Interviewer: The target is a PRC-barrel domain-containing protein from Actinomycetota, possibly just one domain of it, with this sequence: MLFSKSRKHKVVSTGTAETVARVKGFVVDPATRHVVALMVRKSKQGDTLPWTRISGFGPDAVTVADEAAIGPADEPIAALSGKSNTMLKKQAISSFGDHIGTVTDVAFDGDTGAIQSVLVDGEPVPADRLLGVGSYAVVLEAEPTP

The starting design is a minibinder of 91 residues: GKKSPKEKKAENLELFLRELREVAEKENIKFDREKFIRNLLSKIDTKDSVPFEKKSGSSIEIPLKKLFGDDVSDEDFQKALKEVMEELKKN

Here is the predicted structure of the unmutated complex.
């Protein structure tokens, strides 16, 4: 799954078959390298959908059992969810301070939320190099120099 | 064109990490880089400082607002950077 193709997905309640929200963004925990929540819009329940409340993450839609899966962020998610919490379009910087490029996409496992790679100027960087996501940059572990 | 505030802050972060690498290599300072970078990024927008902990056991405080604050000039950044790296070498 790609962030760019999953952004703006409908969130559909399987209980009512109705659209209850739309995906706005992704909350990533860089320590576990997982998507831990989705930011959503067009819901009166709140702005946050925890990953554990998702029934399915498909190519066309995200499903939940009911709209109550959406709510305000809990403390751990809120700590990760700064004003600019998306990875897309952020500058990528190495842990040695080298400018790498721009984050153009993020690949993740739709079943587990595991980050698979960060695409920098279209080039995949393995997720095990992801060190941090800040409000203005993503930091990736530098490659060893020859 | 002019740099946005976020581009300027990212540039300062690049410069800080680069100087940290050079000083740590030259002075043989060992630290957990992954742990430090996670702490730095989690605190950079909201806290006044973050600890830099050497594996030797000593630590210094990195002044986040002096390095990465909204109105930090190039001159003020370079002064703060130099001061941090001198403190790092002494401990």
């Amino acid at each position: 799954m790609l962030f760019s193709k999953s952004r703006k997905h409908k969130v559909v309640s399987t209980g009512t078959a109705e659209t209850v929200a739309r995906v706005k963004g992704f909350v990533v925990d860089p320590a576990t390298r997982h998507v831990v929540a989705l930011m959503v819009r067009k819901s009166k329940q709140g702005d946050t959908l925890p990953w554990t409340r998702i029934s399915g993450f498909g190519p066309d839609a995200v499903t939940v059992a009911d709209e109550a899966a959406i709510g305000p962020a809990d403390e751990p998610i809120a700590a990760l969810s700064g004003k600019s919490n998306t990875m897309l379009k952020k500058q990528a910087i190495s842990s040695f301070g080298d400018h790498i490029g721009t984050v153009t996409d993020v690949a993740f496992d739709g079943d587990t939320g595991a980050i698979q790679s960060v695409l920098v100027d279209g080039e995949p960087v393995p997720a095990d190099r992801l060190l941090g996501v800040g409000s203005y940059a993503v930091v990736l572990e530098a490659e060893p120099t020859p | 064109g002019k740099k946005s505030p976020k581009e300027k802050k990212a540039e300062n972060l690049e410069l800080f990490l680069r100087e940290l690498r050079e000083v740590a290599e030259k002075e043989n300072i060992k630290f957990d880089r992954e742990k430090f970078i996670r702490n730095l990024l989690s605190k950079i927008d909201t806290k006044d400082s973050v600890p830099f902990e050497k594996k030797s056991g000593s630590s210094i405080e990195i002044p986040l607002k002096k390095l990465f604050g909204d109105d930090v000039s190039d001159e003020d950044f370079q002064k703060a950077l130099k001061e941090v790296m001198e403190e790092l070498k002494k401990n």

Where does it sit?

Designer: Two binder helices and a loop lie across target strands carrying I93, L131 and V139, and target loops carrying F96, G97, H99, S135 and Y136. The structures and all effects on binding are a model's predictions, not measurements.

Interviewer: Taking the best design so far as the parent each time, what do the binder replacements R18K and E34K do?

Designer: Predicted binding is improved, and this variant becomes the parent. In helix 1, R18 hydrogen-bonds to the backbone of target G97, whereas K18 packs against G97 and makes a backbone-to-backbone hydrogen bond with target F96. In helix 2, E34 pairs with the target's R33 and touches its L131, while K34 forms a salt bridge with target E141. Neither replacement can take the credit alone.

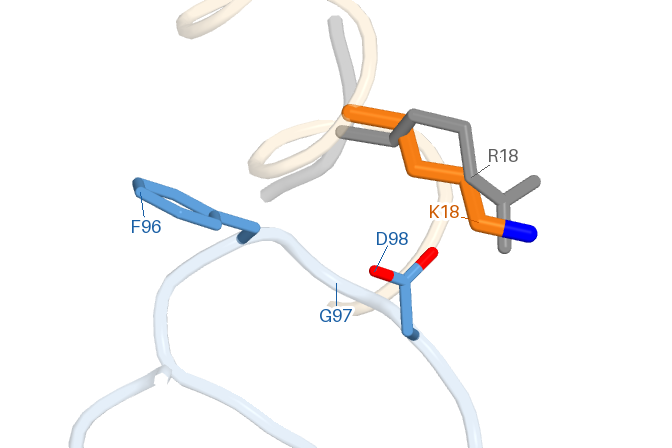
R18K near target F96, G97 and D98, with the old side chain gray, the new one orange and target residues blue. Here and below, any dashes link polar atoms that lie close in one sampled model; the text counts only contacts that most of the models share.

Interviewer: What about L41F in helix 2, with I44M in the following loop?

Designer: The variant is predicted to bind worse, so the parent stays. L41 rests on target G132 and V139, and F41 also reaches V133 and G134. Either residue at 44 touches target Y136. But binder L13 loses target Y136 and binder R38 loses target L131, so the bulky ring may gain its contacts at its neighbours' expense, though M44 could share the blame.

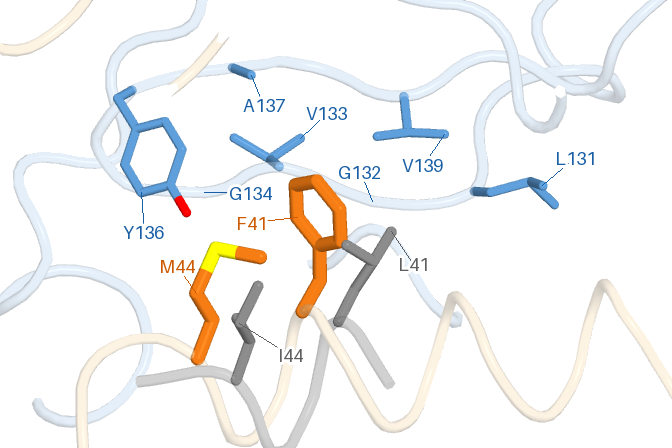
L41F and I44M beside target G132, V133, G134, Y136 and V139.

Interviewer: And L13V with R21E, both in helix 1?

Designer: The modelled interaction gets much weaker. L13 spans target I93 and Y136, but the shorter valine reaches only Y136. E21 still lies against target F96, though without arginine's positive charge, which suits an aromatic ring. Either loss could matter, and neither replacement is kept.

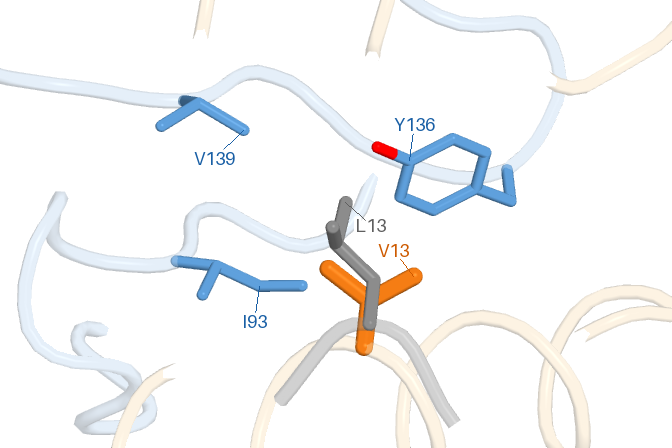
L13V with target I93, Y136 and V139.

Interviewer: How does K6T with R21F fare, in the same helix?

Designer: It underperforms badly in silico and is dropped. In the parent, K6 only grazes target S84, S135 and Y136, while R21 packs against target F96. The variant cannot be placed reliably, so it has no contacts to interpret. I suspect position 21, the more engaged of the two, but the pair doesn't prove it.

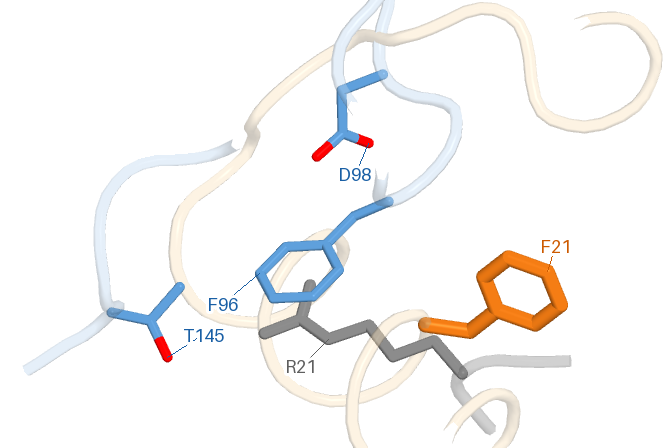
R21F near target F96 and D98, with the variant laid onto the parent's pose.

Interviewer: What happens with the binder's R33V, in helix 2?

Designer: Predicted binding is sharply reduced, and arginine stays. Its long side chain lies against target S95 and F96, and with valine the model finds no convincing arrangement. Valine probably cannot cover that surface, and its branching also suits a helix less well.

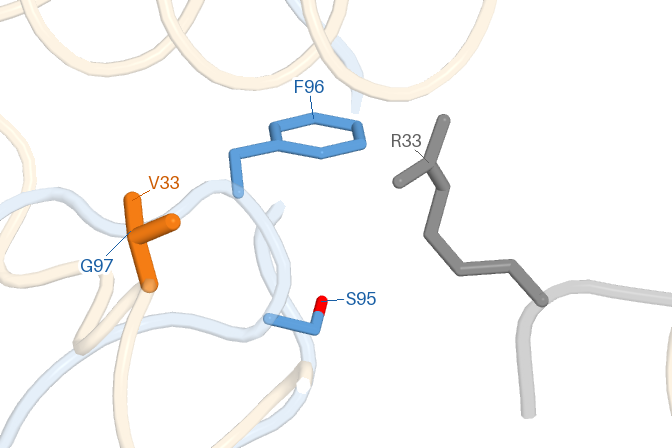
Binder R33V near target S95, F96 and G97, with the variant laid onto the parent's pose.

Interviewer: Back in helix 1, what comes of A10L and E14M?

Designer: The modelled interface improves, and both are carried forward. A10 touches only target Y136, while leucine also reaches Q91 and I93. E14 lies on target I93 and G97, and methionine covers those plus H99. Together they plausibly bury more nonpolar surface around I93 while removing a charge from it.

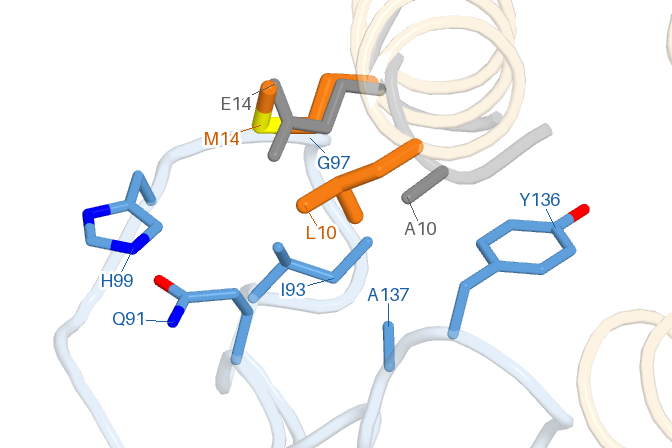
A10L and E14M among target Q91, I93, G97, H99 and Y136.

Interviewer: What does L41M do by itself?

Designer: This variant outperforms the parent in silico and takes its place. Methionine touches the same target residues as leucine, G132 and V139. The difference appears nearby, where binder D45 gains packing against target S135 and a hydrogen bond to its backbone. A flexible, unbranched side chain may let the binder's loop settle closer.

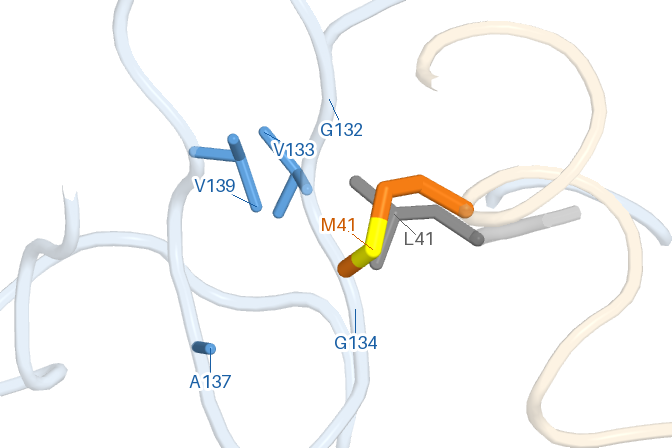
L41M beside target G132, V133, G134 and V139.

Interviewer: And I37R, one turn earlier in that helix?

Designer: It is predicted to bind far worse and isn't kept. I37 sits on target L131 and V139, and the arginine variant has no trustworthy pose. The likely problem is a bulky charged group forced onto a hydrophobic patch.

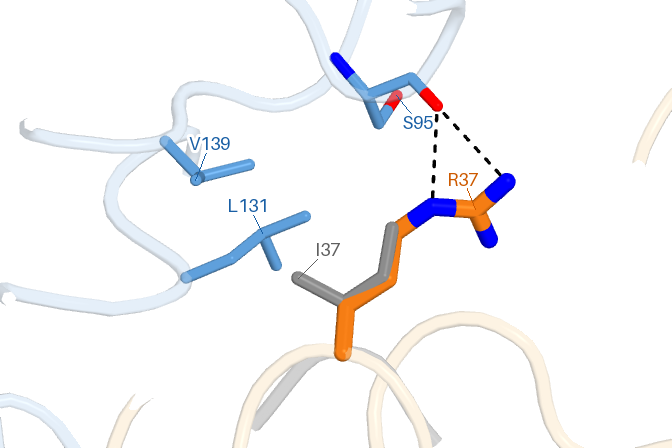
I37R with target S95, L131 and V139.

Interviewer: What about exchanging isomers with L10I?

Designer: The modelled interface deteriorates greatly, so leucine remains. In this parent, L10 packs against target Q91 and I93. Isoleucine keeps Q91 but trades I93 for Y136. It branches closer to the backbone, which may deny it the reach to I93. Equal size and hydrophobicity don't guarantee an equal fit.

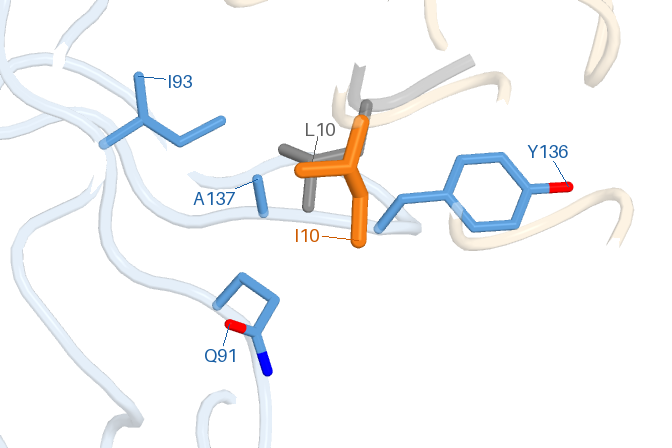
L10I with target Q91, I93 and Y136.

Interviewer: How does M14F compare?

Designer: Predicted binding is strongly reduced, and methionine is retained. M14 touches target I93, G97 and H99. Phenylalanine misses G97, and binder L10 loses I93 as well. The rigid ring seems unable to follow the surface without disturbing its neighbour.

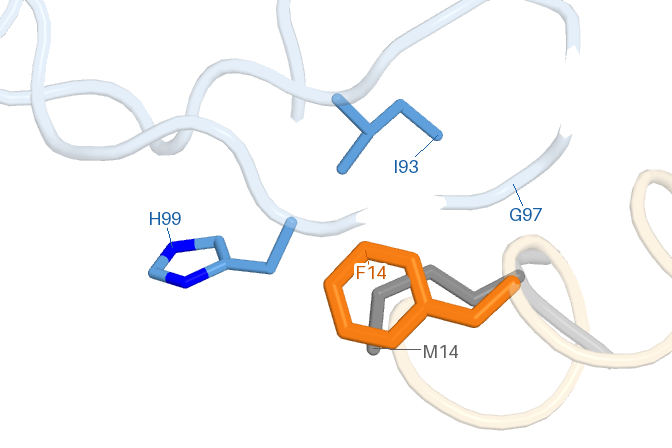
M14F against target I93, G97 and H99.

Interviewer: What follows from K9R together with R33Y on the binder?

Designer: The modelled interaction gets far weaker, and the parent stands. K9, in helix 1, rests on target Y136 and binder R33 on target F96, but neither new residue holds a steady contact. The binder shifts, its K6 leaving target Y136 and its L17 and K18 leaving target G97. Valine's result makes position 33 a suspect, without clearing K9R.

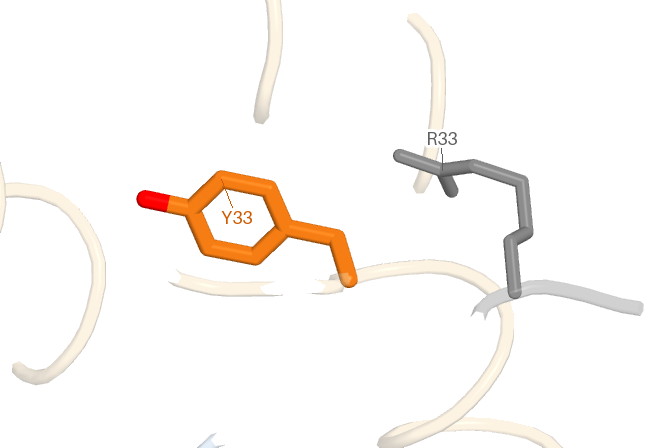
Binder R33Y, with the parent laid onto the new pose and no target residue near enough to draw.

Interviewer: And the binder's R33N alone?

Designer: That variant underperforms by a wide margin in silico and is discarded. The contact with target F96 goes, asparagine finds no lasting partner, and the pose moves. Since nonpolar, aromatic and polar substitutes all accompany large predicted losses, I infer that arginine's combination of length and charge matters here.

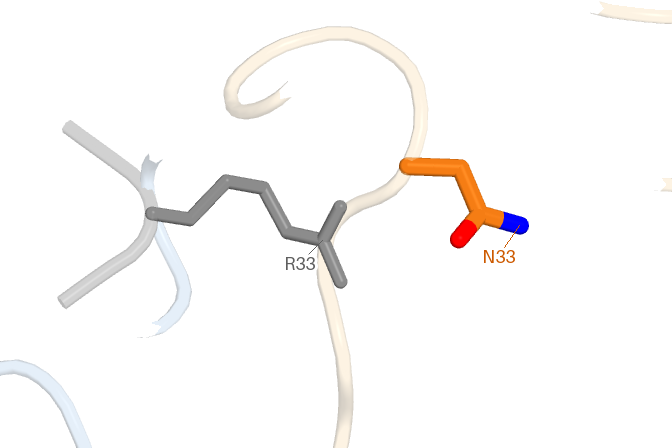
Binder R33N, with the parent laid onto the new pose and no target residue within drawing range.

Interviewer: What about K6S with K18R, which restores the starting arginine?

Designer: Predicted binding is essentially unchanged, so the parent is kept. K6 packs against target Y136, which serine hardly reaches. K18 touches target G97 and D98, while R18 keeps G97, hydrogen-bonds to the backbone at F96 and G97, and forms a salt bridge with D98. Either these differences matter little or they cancel.

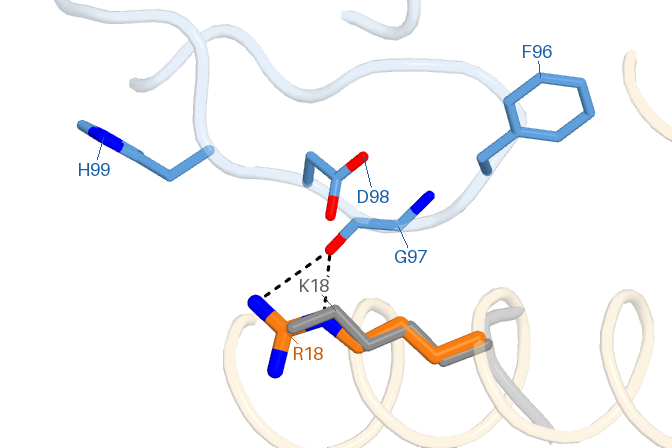
K18R with target F96, G97, D98 and H99.

Interviewer: And K6D with K34E, bringing back the starting glutamate?

Designer: The variant is predicted to bind about as well as the parent, and isn't adopted. D6 touches target Y136 as lysine does. E34 keeps target L131, but the salt bridge with target E141 gives way to two nearby negative charges. The contacts don't explain why that costs so little, and they caution against crediting this bridge for the earlier gain.

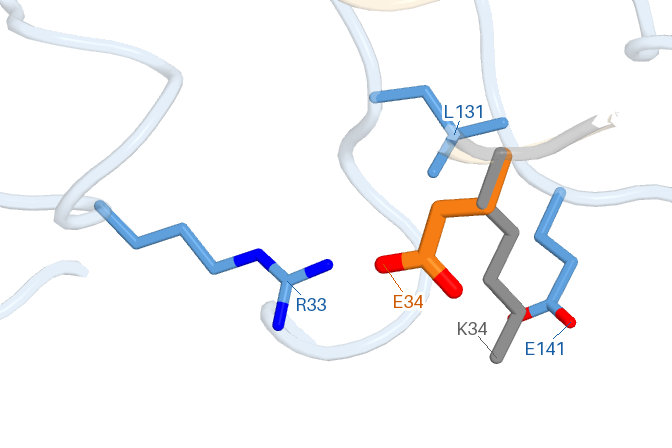
K34E near the target's R33, L131 and E141.

Interviewer: What do F31Y, in a binder loop, and M41L do together?

Designer: Predicted binding is reduced, so both are rejected. Position 31 has no steady target contact either way, and leucine keeps target G132 and V139. Binder R33 gains a salt bridge with target E141, and binder R38 moves from target L131 to A31. Binder K34 loses its packing on E141, and binder D45 its hydrogen bond to the backbone of target S135. That last loss mirrors the gain with L41M, pointing to position 41, although F31Y may contribute.

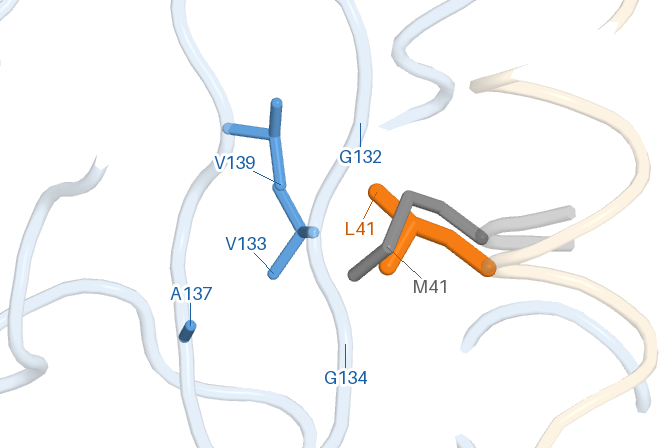
M41L beside target G132, V133, G134 and V139.

Interviewer: How does R21E with I37E turn out?

Designer: The modelled interface deteriorates severely, and the parent is retained. R21 lies on target F96 and I37 on target L131 and V139, but with two glutamates no dependable complex emerges. Charge probably suits position 37 poorly, as with arginine, though R21E could also be responsible.

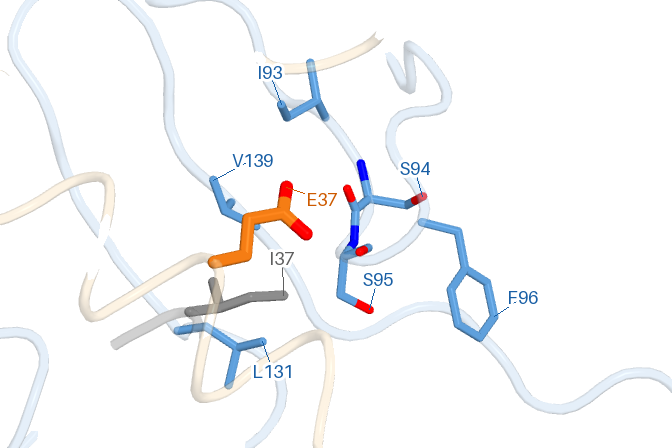
I37E near target S95, F96, L131 and V139, with the variant laid onto the parent's pose.

Interviewer: Which design is best overall?

Designer: The one carrying A10L, E14M, R18K, E34K and L41M. It is predicted to bind far better than the start, with a confidently modelled interface. Its sequence is: GKKSPKEKKLENLMLFLKELREVAEKENIKFDRKKFIRNLMSKIDTKDSVPFEKKSGSSIEIPLKKLFGDDVSDEDFQKALKEVMEELKKN

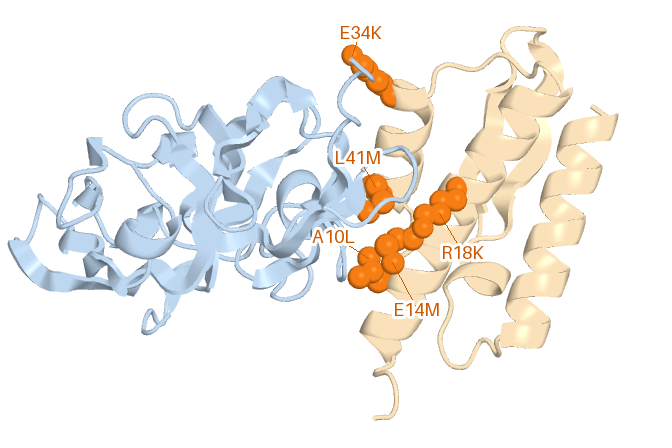
The whole final complex, with the target pale blue, the binder pale orange and side chains that differ from the start as orange spheres.

Interviewer: So what does this target want from a binder?

Designer: The predictions favor closely fitting aliphatic side chains on two patches. Binder L10, L13 and M14 surround target I93, while binder I37 and M41 cover target L131, G132 and V139, with binder D45 hydrogen-bonding to target S135 alongside. They also favor arginines against target F96, clearly at binder position 33 and more tentatively at 21, which only changes alongside another residue. Binder positions 6, 18 and 34 look more tolerant, on evidence from paired replacements.

The things to avoid are charge at binder position 37, isoleucine at 10, phenylalanine at 14 and giving up arginine at 33, and probably also a shorter residue at 13 or a ring at 41. In these models, shape and fit count for more than extra contacts or an added salt bridge.